Researcher: The target is the ECF RNA polymerase sigma factor SigL from bacterium BMS3Bbin02.

Target sequence: MITLNHRPMTSDDLLSQRGEDLRDTSDQIRQFVSRDYGKVVAAVGAATGDRDAAQDGVQTALLKVIGDGHKPDQLAAWVTVVAINEVRQVHRRRKTEQRVTERPADTTTQPIEGIAAATDLYAAIADLPERQREIVLMFYYLDTSVTDIAAAMKISSGTVKTQLHRARATMATRLGINEQGAT

Starting binder: MKTNEELIAELQEAYDNAKDEDDLIAGLAKIARKNPKLRRPILILLLKYILGPDISLEEVFEEIIEFAKSQ

Backbone model:
Amino acid sequence: MITLNHRPMTSDDLLSQRGEDLRDTSDQIRQFVSRDYGKVVAAVGAATGDRDAAQDGVQTALLKVIGDGHKPDQLAAWVTVVAINEVRQVHRRRKTEQRVTERPADTTTQPIEGIAAATDLYAAIADLPERQREIVLMFYYLDTSVTDIAAAMKISSGTVKTQLHRARATMATRLGINEQGAT
Amino acid sequence: MKTNEELIAELQEAYDNAKDEDDLIAGLAKIARKNPKLRRPILILLLKYILGPDISLEEVFEEIIEFAKSQ
């Protein structure tokens, strides 16, 4: 037993109204770190094409939650949207400072962990307009509800549904999958 | 890019100006967001404070300072 880490605890240390607030926030953060972190980094990397910046973006988003005391309804959705925006800011700063193109032609967007090695699906997602790609990754890969996507992106649920519909049609065309028509 | 001495000075200023624990946490989080070298270490230490029972915020600050010195 390590005696330096052995500290007596009392029952009064465990229960307070502040303890309930801290416990609720800690539970969301604990769940995110243990269950969602890796998936969110992968989704942000796929949405932005920059897996290295995605880790920094997610870490920055978490630091905003911790530092600002925000309690988003769905932490993973909120972190995803904020991290994508952080990576976009990094890309804007790189253009301003360097002017140099950075990606060799042989560099490709990294596959999302957990998606089967279907090169055509990956390419179809990468071809979507940027907002549609974000919504598709949140909805299908991160299993985020339309309501939670809408809240995180600060757009209407109707807009999310419209963008999903358009994205599905575009991906179906690219993959050669015929949508069921009335004709 | 900031030097290690500039980073340590920023960290010390956040500590000295903090009115309470929430203020120090906000200050440290802001420094981490602005300084990539400190981002992961500060995040990990703040998570240890929030999620674990066995570290004080004073200990978090001291470990951040020691990390900055070792860079």

Modeller: Every structure and every effect on binding here is a computed prediction, not a measurement.

Researcher: What does R39Y do? R39, in the binder's third helix, forms a salt bridge with the target's D56, hydrogen-bonds to its T60 and rests against its Q59.

Modeller: The modelled interface deteriorates sharply, and the binder has no reliable placement. Tyrosine lacks the positive charge that pairs with an aspartate, and its rigid ring probably cannot reproduce arginine's reach. The starting design remains the parent.

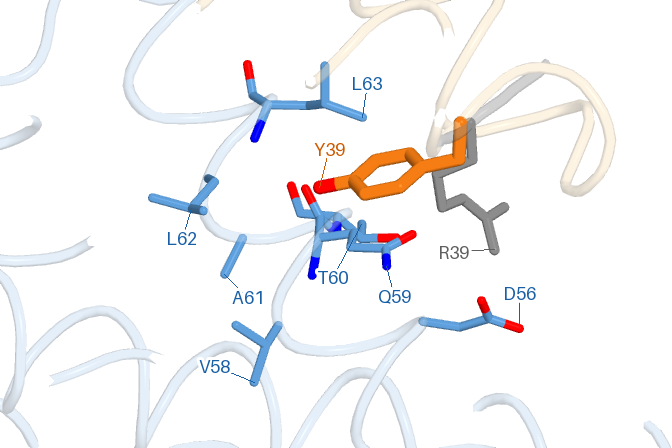
R39Y overlaid on the parent's pose near target D56, Q59 and T60, with the old side chain gray, the new one orange and target residues blue. Each close-up shows one of several predicted models, with close polar atoms joined by dashes; only those that persist from model to model count as bonds in the text.

Researcher: And A32F+R39M? That replaces the same arginine, along with a second-helix alanine that lies against the target's L63.

Modeller: The pair is predicted to weaken binding greatly, leaving no dependable pose. Methionine is long and flexible but cannot form the salt bridge, while phenylalanine may crowd target L63. Either could be responsible, and both are dropped.

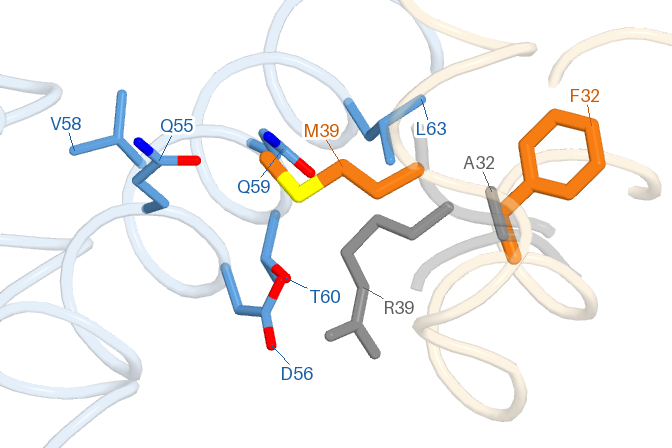
A32F+R39M overlaid on the parent's pose, with target D56, Q59, T60 and L63.

Researcher: L43, in the third helix, nestles among the target's Q59, L62 and L63. What happens with L43R?

Modeller: The modelled interaction gets much weaker, and how the two proteins meet becomes uncertain. Burying a charge against two leucines would cost it its water with little in return, so this site probably needs a nonpolar side chain. L43 stays.

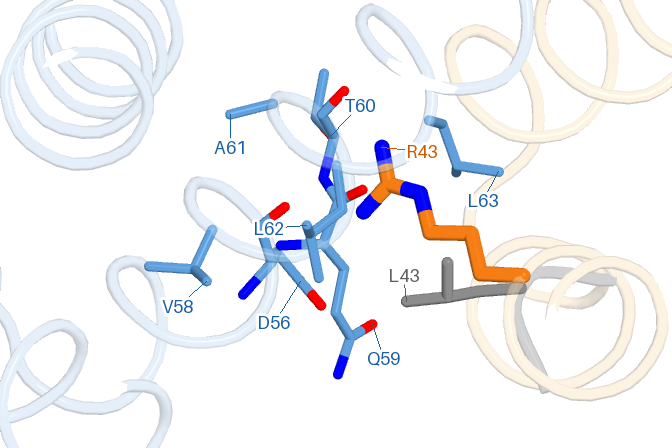
L43R overlaid on the parent's pose, with target Q59, L62 and L63.

Researcher: How about A32D+E59S? Binder A32 touches target L63, while binder E59, in the fourth helix, has no lasting contact with the target.

Modeller: There is a large deterioration in the modelled interface, with no trustworthy pose, so neither is kept. I suspect the aspartate, which would put a charge beside a leucine and is also a poor helix former. This mutant cannot rule out an effect of the serine, though.

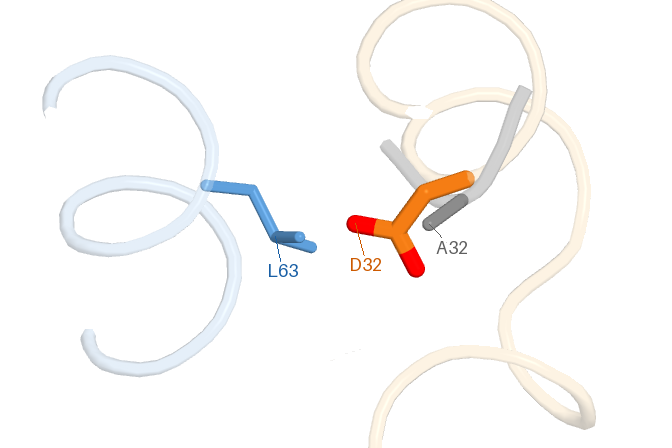
A32D from A32D+E59S, overlaid on the parent's pose beside target L63.

Researcher: A26, in the second helix, only grazes the target's G67. What does A26R give?

Modeller: It is predicted to strengthen binding, and this mutant becomes the parent. The arginine lies against target G67, whose lack of a side chain plausibly leaves room for a long neighbour. The binder also shifts, bringing its I50 against target L22, so the gain may not come from the arginine's own contact.

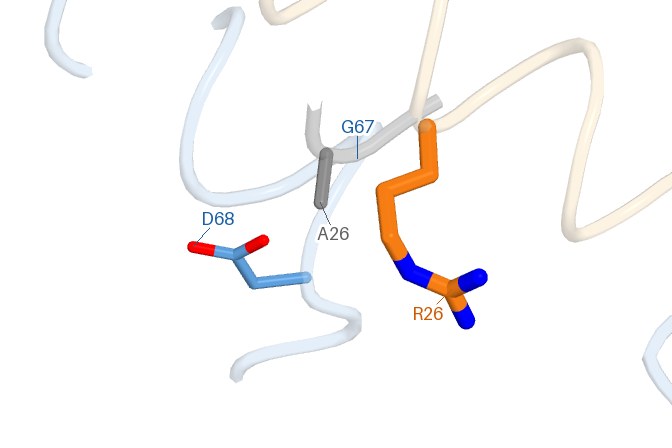
A26R with target G67 and D68.

Researcher: What about P36K+L57P? Neither P36, in the third helix, nor L57, in the fourth, consistently touches the target.

Modeller: The modelled interaction is about as strong as before, so the parent stands. Binder K36 meets target D56 and binder P57 brushes target L14. As the pose moves, binder A29 trades target L63 for I66, and binder R40 reaches target Q59, but the binder's I25 and L47 both lose target I66. The gains and losses may simply cancel.

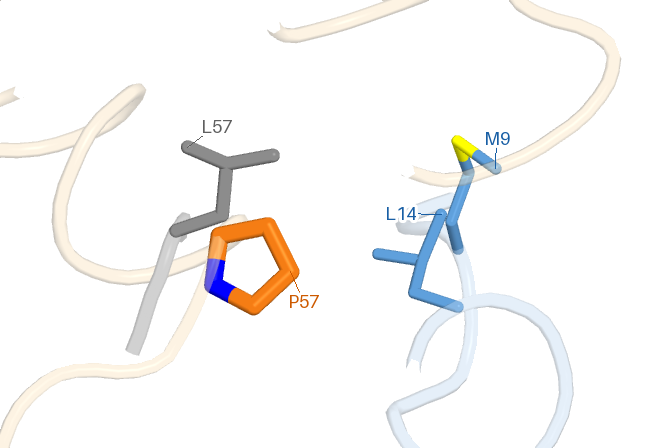
L57P from P36K+L57P, with target M9 and L14.

Researcher: D54 sits in the loop after the binder's third helix, without a stable target contact. How does D54G fare?

Modeller: Predicted binding is essentially unchanged, and the mutation is not carried forward. Glycine makes no steady contact either. The binder shifts and its I50 comes away from target L22 and S26, which suggests that those two contacts are dispensable.

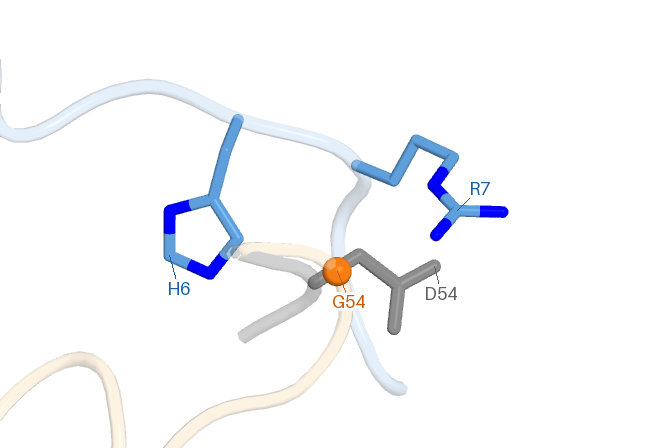
D54G near target H6 and R7, with the parent overlaid on the new pose.

Researcher: And K69R? That lysine, in the fourth helix, has no regular partner on the target.

Modeller: The modelled interface neither improves nor deteriorates appreciably. The pose moves, but arginine finds no partner either, as one might expect from exchanging positive residues away from the interface. The parent keeps K69.

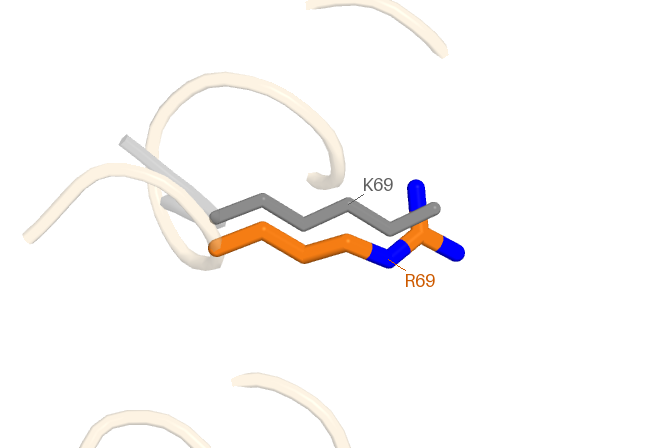
K69R, with no target residue close enough to be drawn.

Researcher: What comes of R26A+I50V? Binder R26 rests on target G67, and I50, in the third helix, contacts the target's L22, S26 and I66.

Modeller: Together they are predicted to weaken binding severely, with no credible pose, and both are discarded. One undoes the earlier arginine mutation and the other shortens a hydrophobic side chain at the interface. This mutant alone cannot apportion the loss.

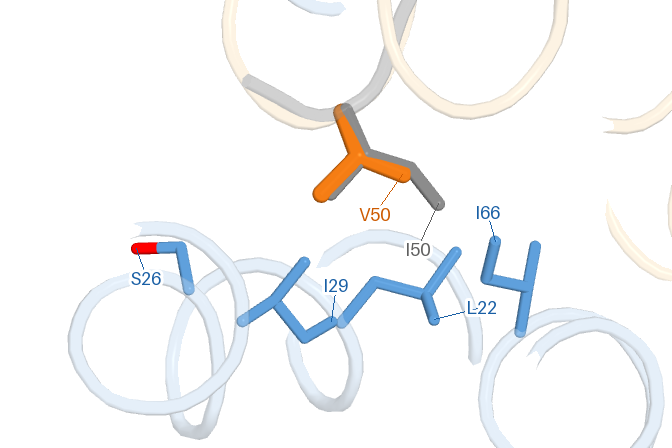
I50V from R26A+I50V, with target L22, S26, I29 and I66.

Researcher: Then what does I50V do by itself, at that same site against target L22, S26 and I66?

Modeller: Again the modelled interaction gets far weaker and the placement is unreliable, so I50V is sufficient for a large loss. Valine is just one carbon smaller, but it may fall short of target I66. That contact is the likelier one to matter, since D54G loses the other two without penalty. Isoleucine stays.

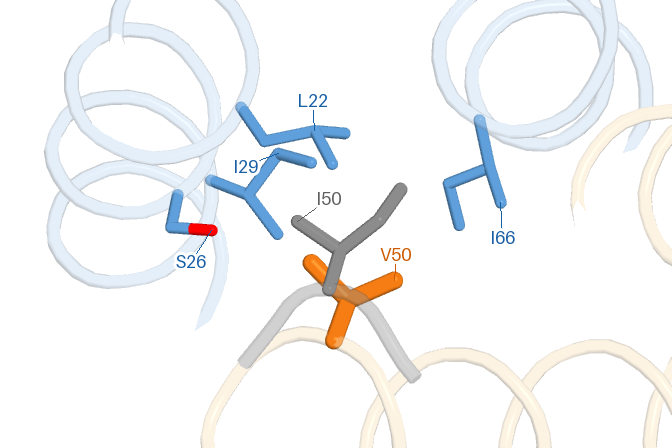
I50V alone, with target L22, S26, I29 and I66.

Researcher: How does R33Q+L43Q turn out? Binder R33, in the second helix, lies across target T60, L63 and K64, and binder L43 contacts target Q59, L62 and L63.

Modeller: The modelled interface deteriorates drastically, leaving no clear binding arrangement, and the parent is retained. A polar amide probably suits the two target leucines poorly, in line with L43R. Glutamine at 33 could also cover less surface than arginine, but its share is unknown.

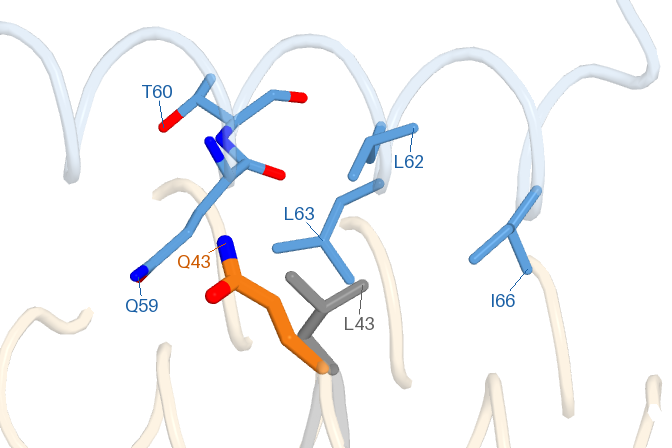
L43Q from R33Q+L43Q, overlaid on the parent's pose with target Q59, L62 and L63.

Researcher: L47, one turn along from L43, touches the target's V33 and I66. What is the result of L47K?

Modeller: Lysine is predicted to weaken binding a great deal, and no pose emerges with any certainty. Both target partners are hydrocarbon side chains, so the likely problem is a charged amine with nothing to pair with. L47 is kept.

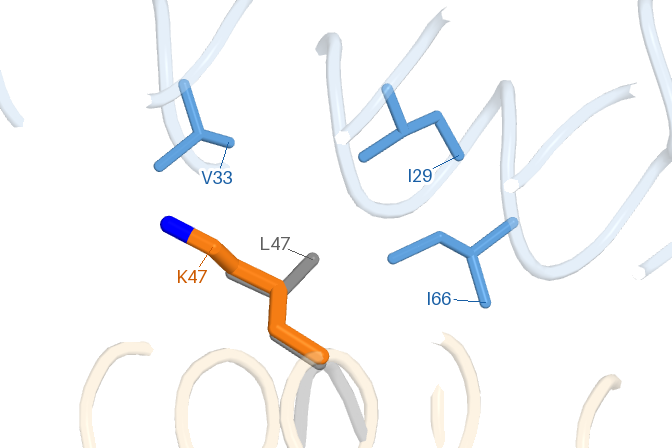
L47K overlaid on the parent's pose, with target I29, V33 and I66.

Researcher: And S56G, at a binder loop position with no persistent target contact?

Modeller: It makes no real difference to the modelled interaction and is not adopted. The glycine gains no partner, and a shift in pose again takes binder I50 off target L22 and S26. As with D54G, the loop seems to tolerate extra flexibility.

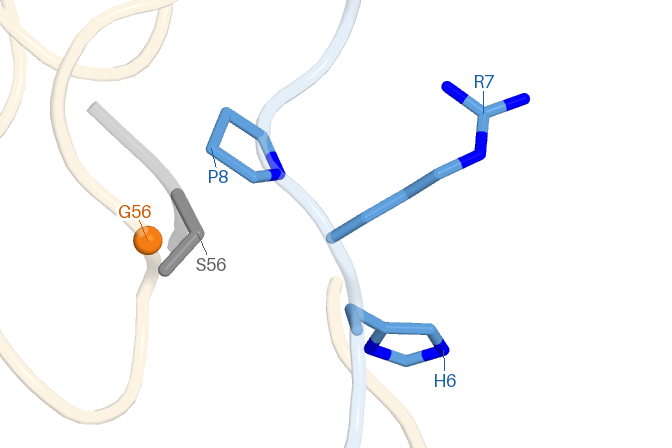
S56G with target H6, R7 and P8.

Researcher: What about A32K+L51Q? Binder A32 sits against target L63. L51, at the end of the third helix, contacts target S26, I29 and R30, and makes a backbone hydrogen bond to that R30.

Modeller: The modelled interaction becomes much weaker, without a convincing pose, so both are set aside. Lysine may be too large or too polar beside target L63. Glutamine could in principle keep the backbone bond, but would be a poorer match for target I29. Their effects cannot be separated.

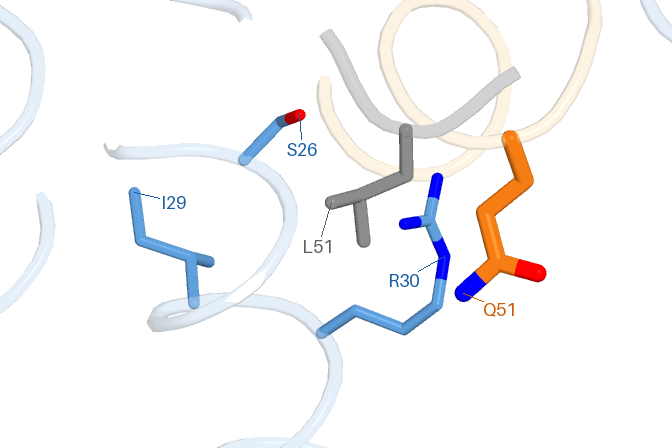
L51Q from A32K+L51Q, overlaid on the parent's pose with target S26, I29 and R30.

Researcher: How does D22K+A32G do? Binder D22, in the second helix, lies against target R18 and forms a salt bridge with it, while binder A32 touches target L63.

Modeller: The modelled interface improves, and this mutant is the new parent. Binder K22 only skims target R18 and D21, binder G32 hardly reaches target L63, and binder I50 loses target L22 as the pose shifts. These contacts do not explain the gain. Glycine might let the helix settle differently, but neither mutation can be credited alone.

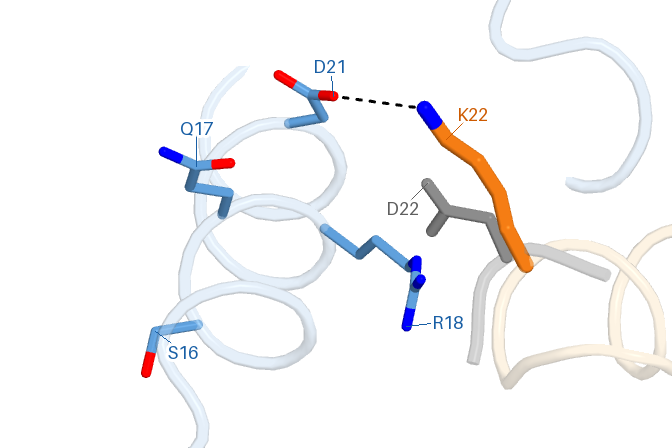
D22K from D22K+A32G, with target R18 and D21.

Researcher: In this parent, binder I50 rests on just target I66. What does I50F do?

Modeller: It is predicted to weaken binding, so isoleucine remains. The ring reaches target L22 and S26 as well as I66, and the binder moves, so touching more residues need not mean a better fit. Taken with I50V, this suggests a site sensitive to shape, where valine is too small and phenylalanine too bulky.

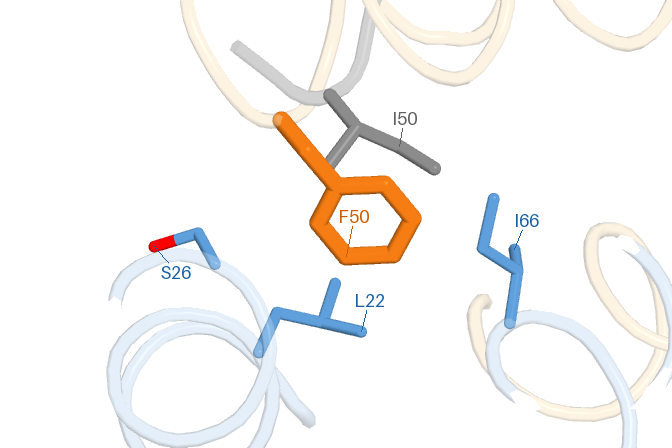
I50F with target L22, S26 and I66.

Researcher: And R26A+E59Q? Binder R26 still lies on target G67, and binder E59 has no steady contact.

Modeller: The modelled interface holds about level, and the parent is unchanged. The pose shifts, the alanine just brushes target G67, and the glutamine finds no partner. Unless E59Q compensates, the arginine matters less in this background than when it was introduced.

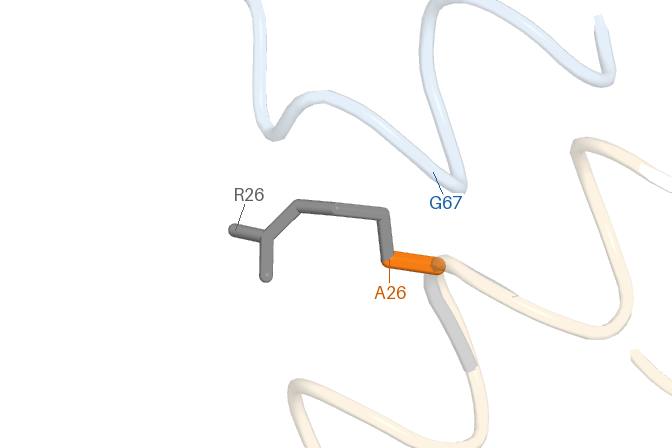
R26A from R26A+E59Q beside target G67, with the parent overlaid on the new pose.

Researcher: Which design comes out best overall?

Modeller: The one carrying D22K+A26R+A32G. It is predicted to bind much more strongly than the starting design, and its interface is modelled with confidence.

Final binder: MKTNEELIAELQEAYDNAKDEKDLIRGLAKIGRKNPKLRRPILILLLKYILGPDISLEEVFEEIIEFAKSQ

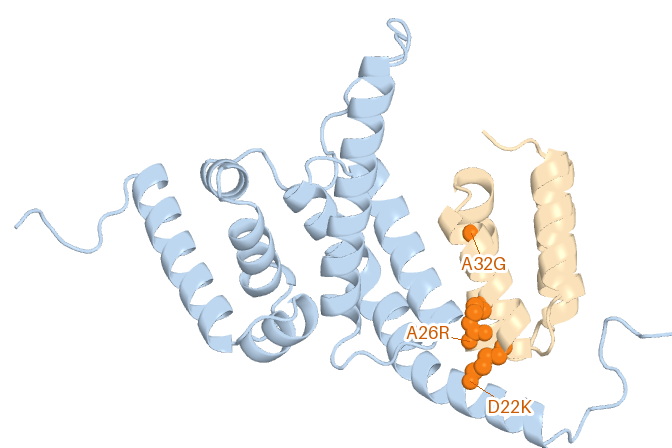
The whole final complex, with the target pale blue, the binder pale orange and the positions that differ from the start as orange spheres.

Researcher: What does this target want from a binder?

Modeller: The predictions favor a hydrophobic stripe along the binder's third helix: L43 against target L62 and L63, L47 against target V33 and I66, and I50 against target I66. Charges at 43 or 47 are best avoided, and isoleucine does better at 50 than a smaller or an aromatic side chain. Binder L46 also covers target I66, and binder L51 meets target I29 and R30, though neither is changed on its own.

Beside that stripe, they favor arginine at binder position 39, pairing with target D56 and hydrogen-bonding to T60. The second helix adds I25, A29 and R33 over the target's I66 and L63. Binder position 32 appears to suit alanine or glycine, although every change there comes with a second mutation. Arginine at binder position 26 helps in one background and seems optional in another, while loop positions 54 and 56 and fourth-helix position 69 tolerate the changes tried. Above all, the predictions favor preserving the snug nonpolar core and the R39 salt bridge, and looking for gains around their edges.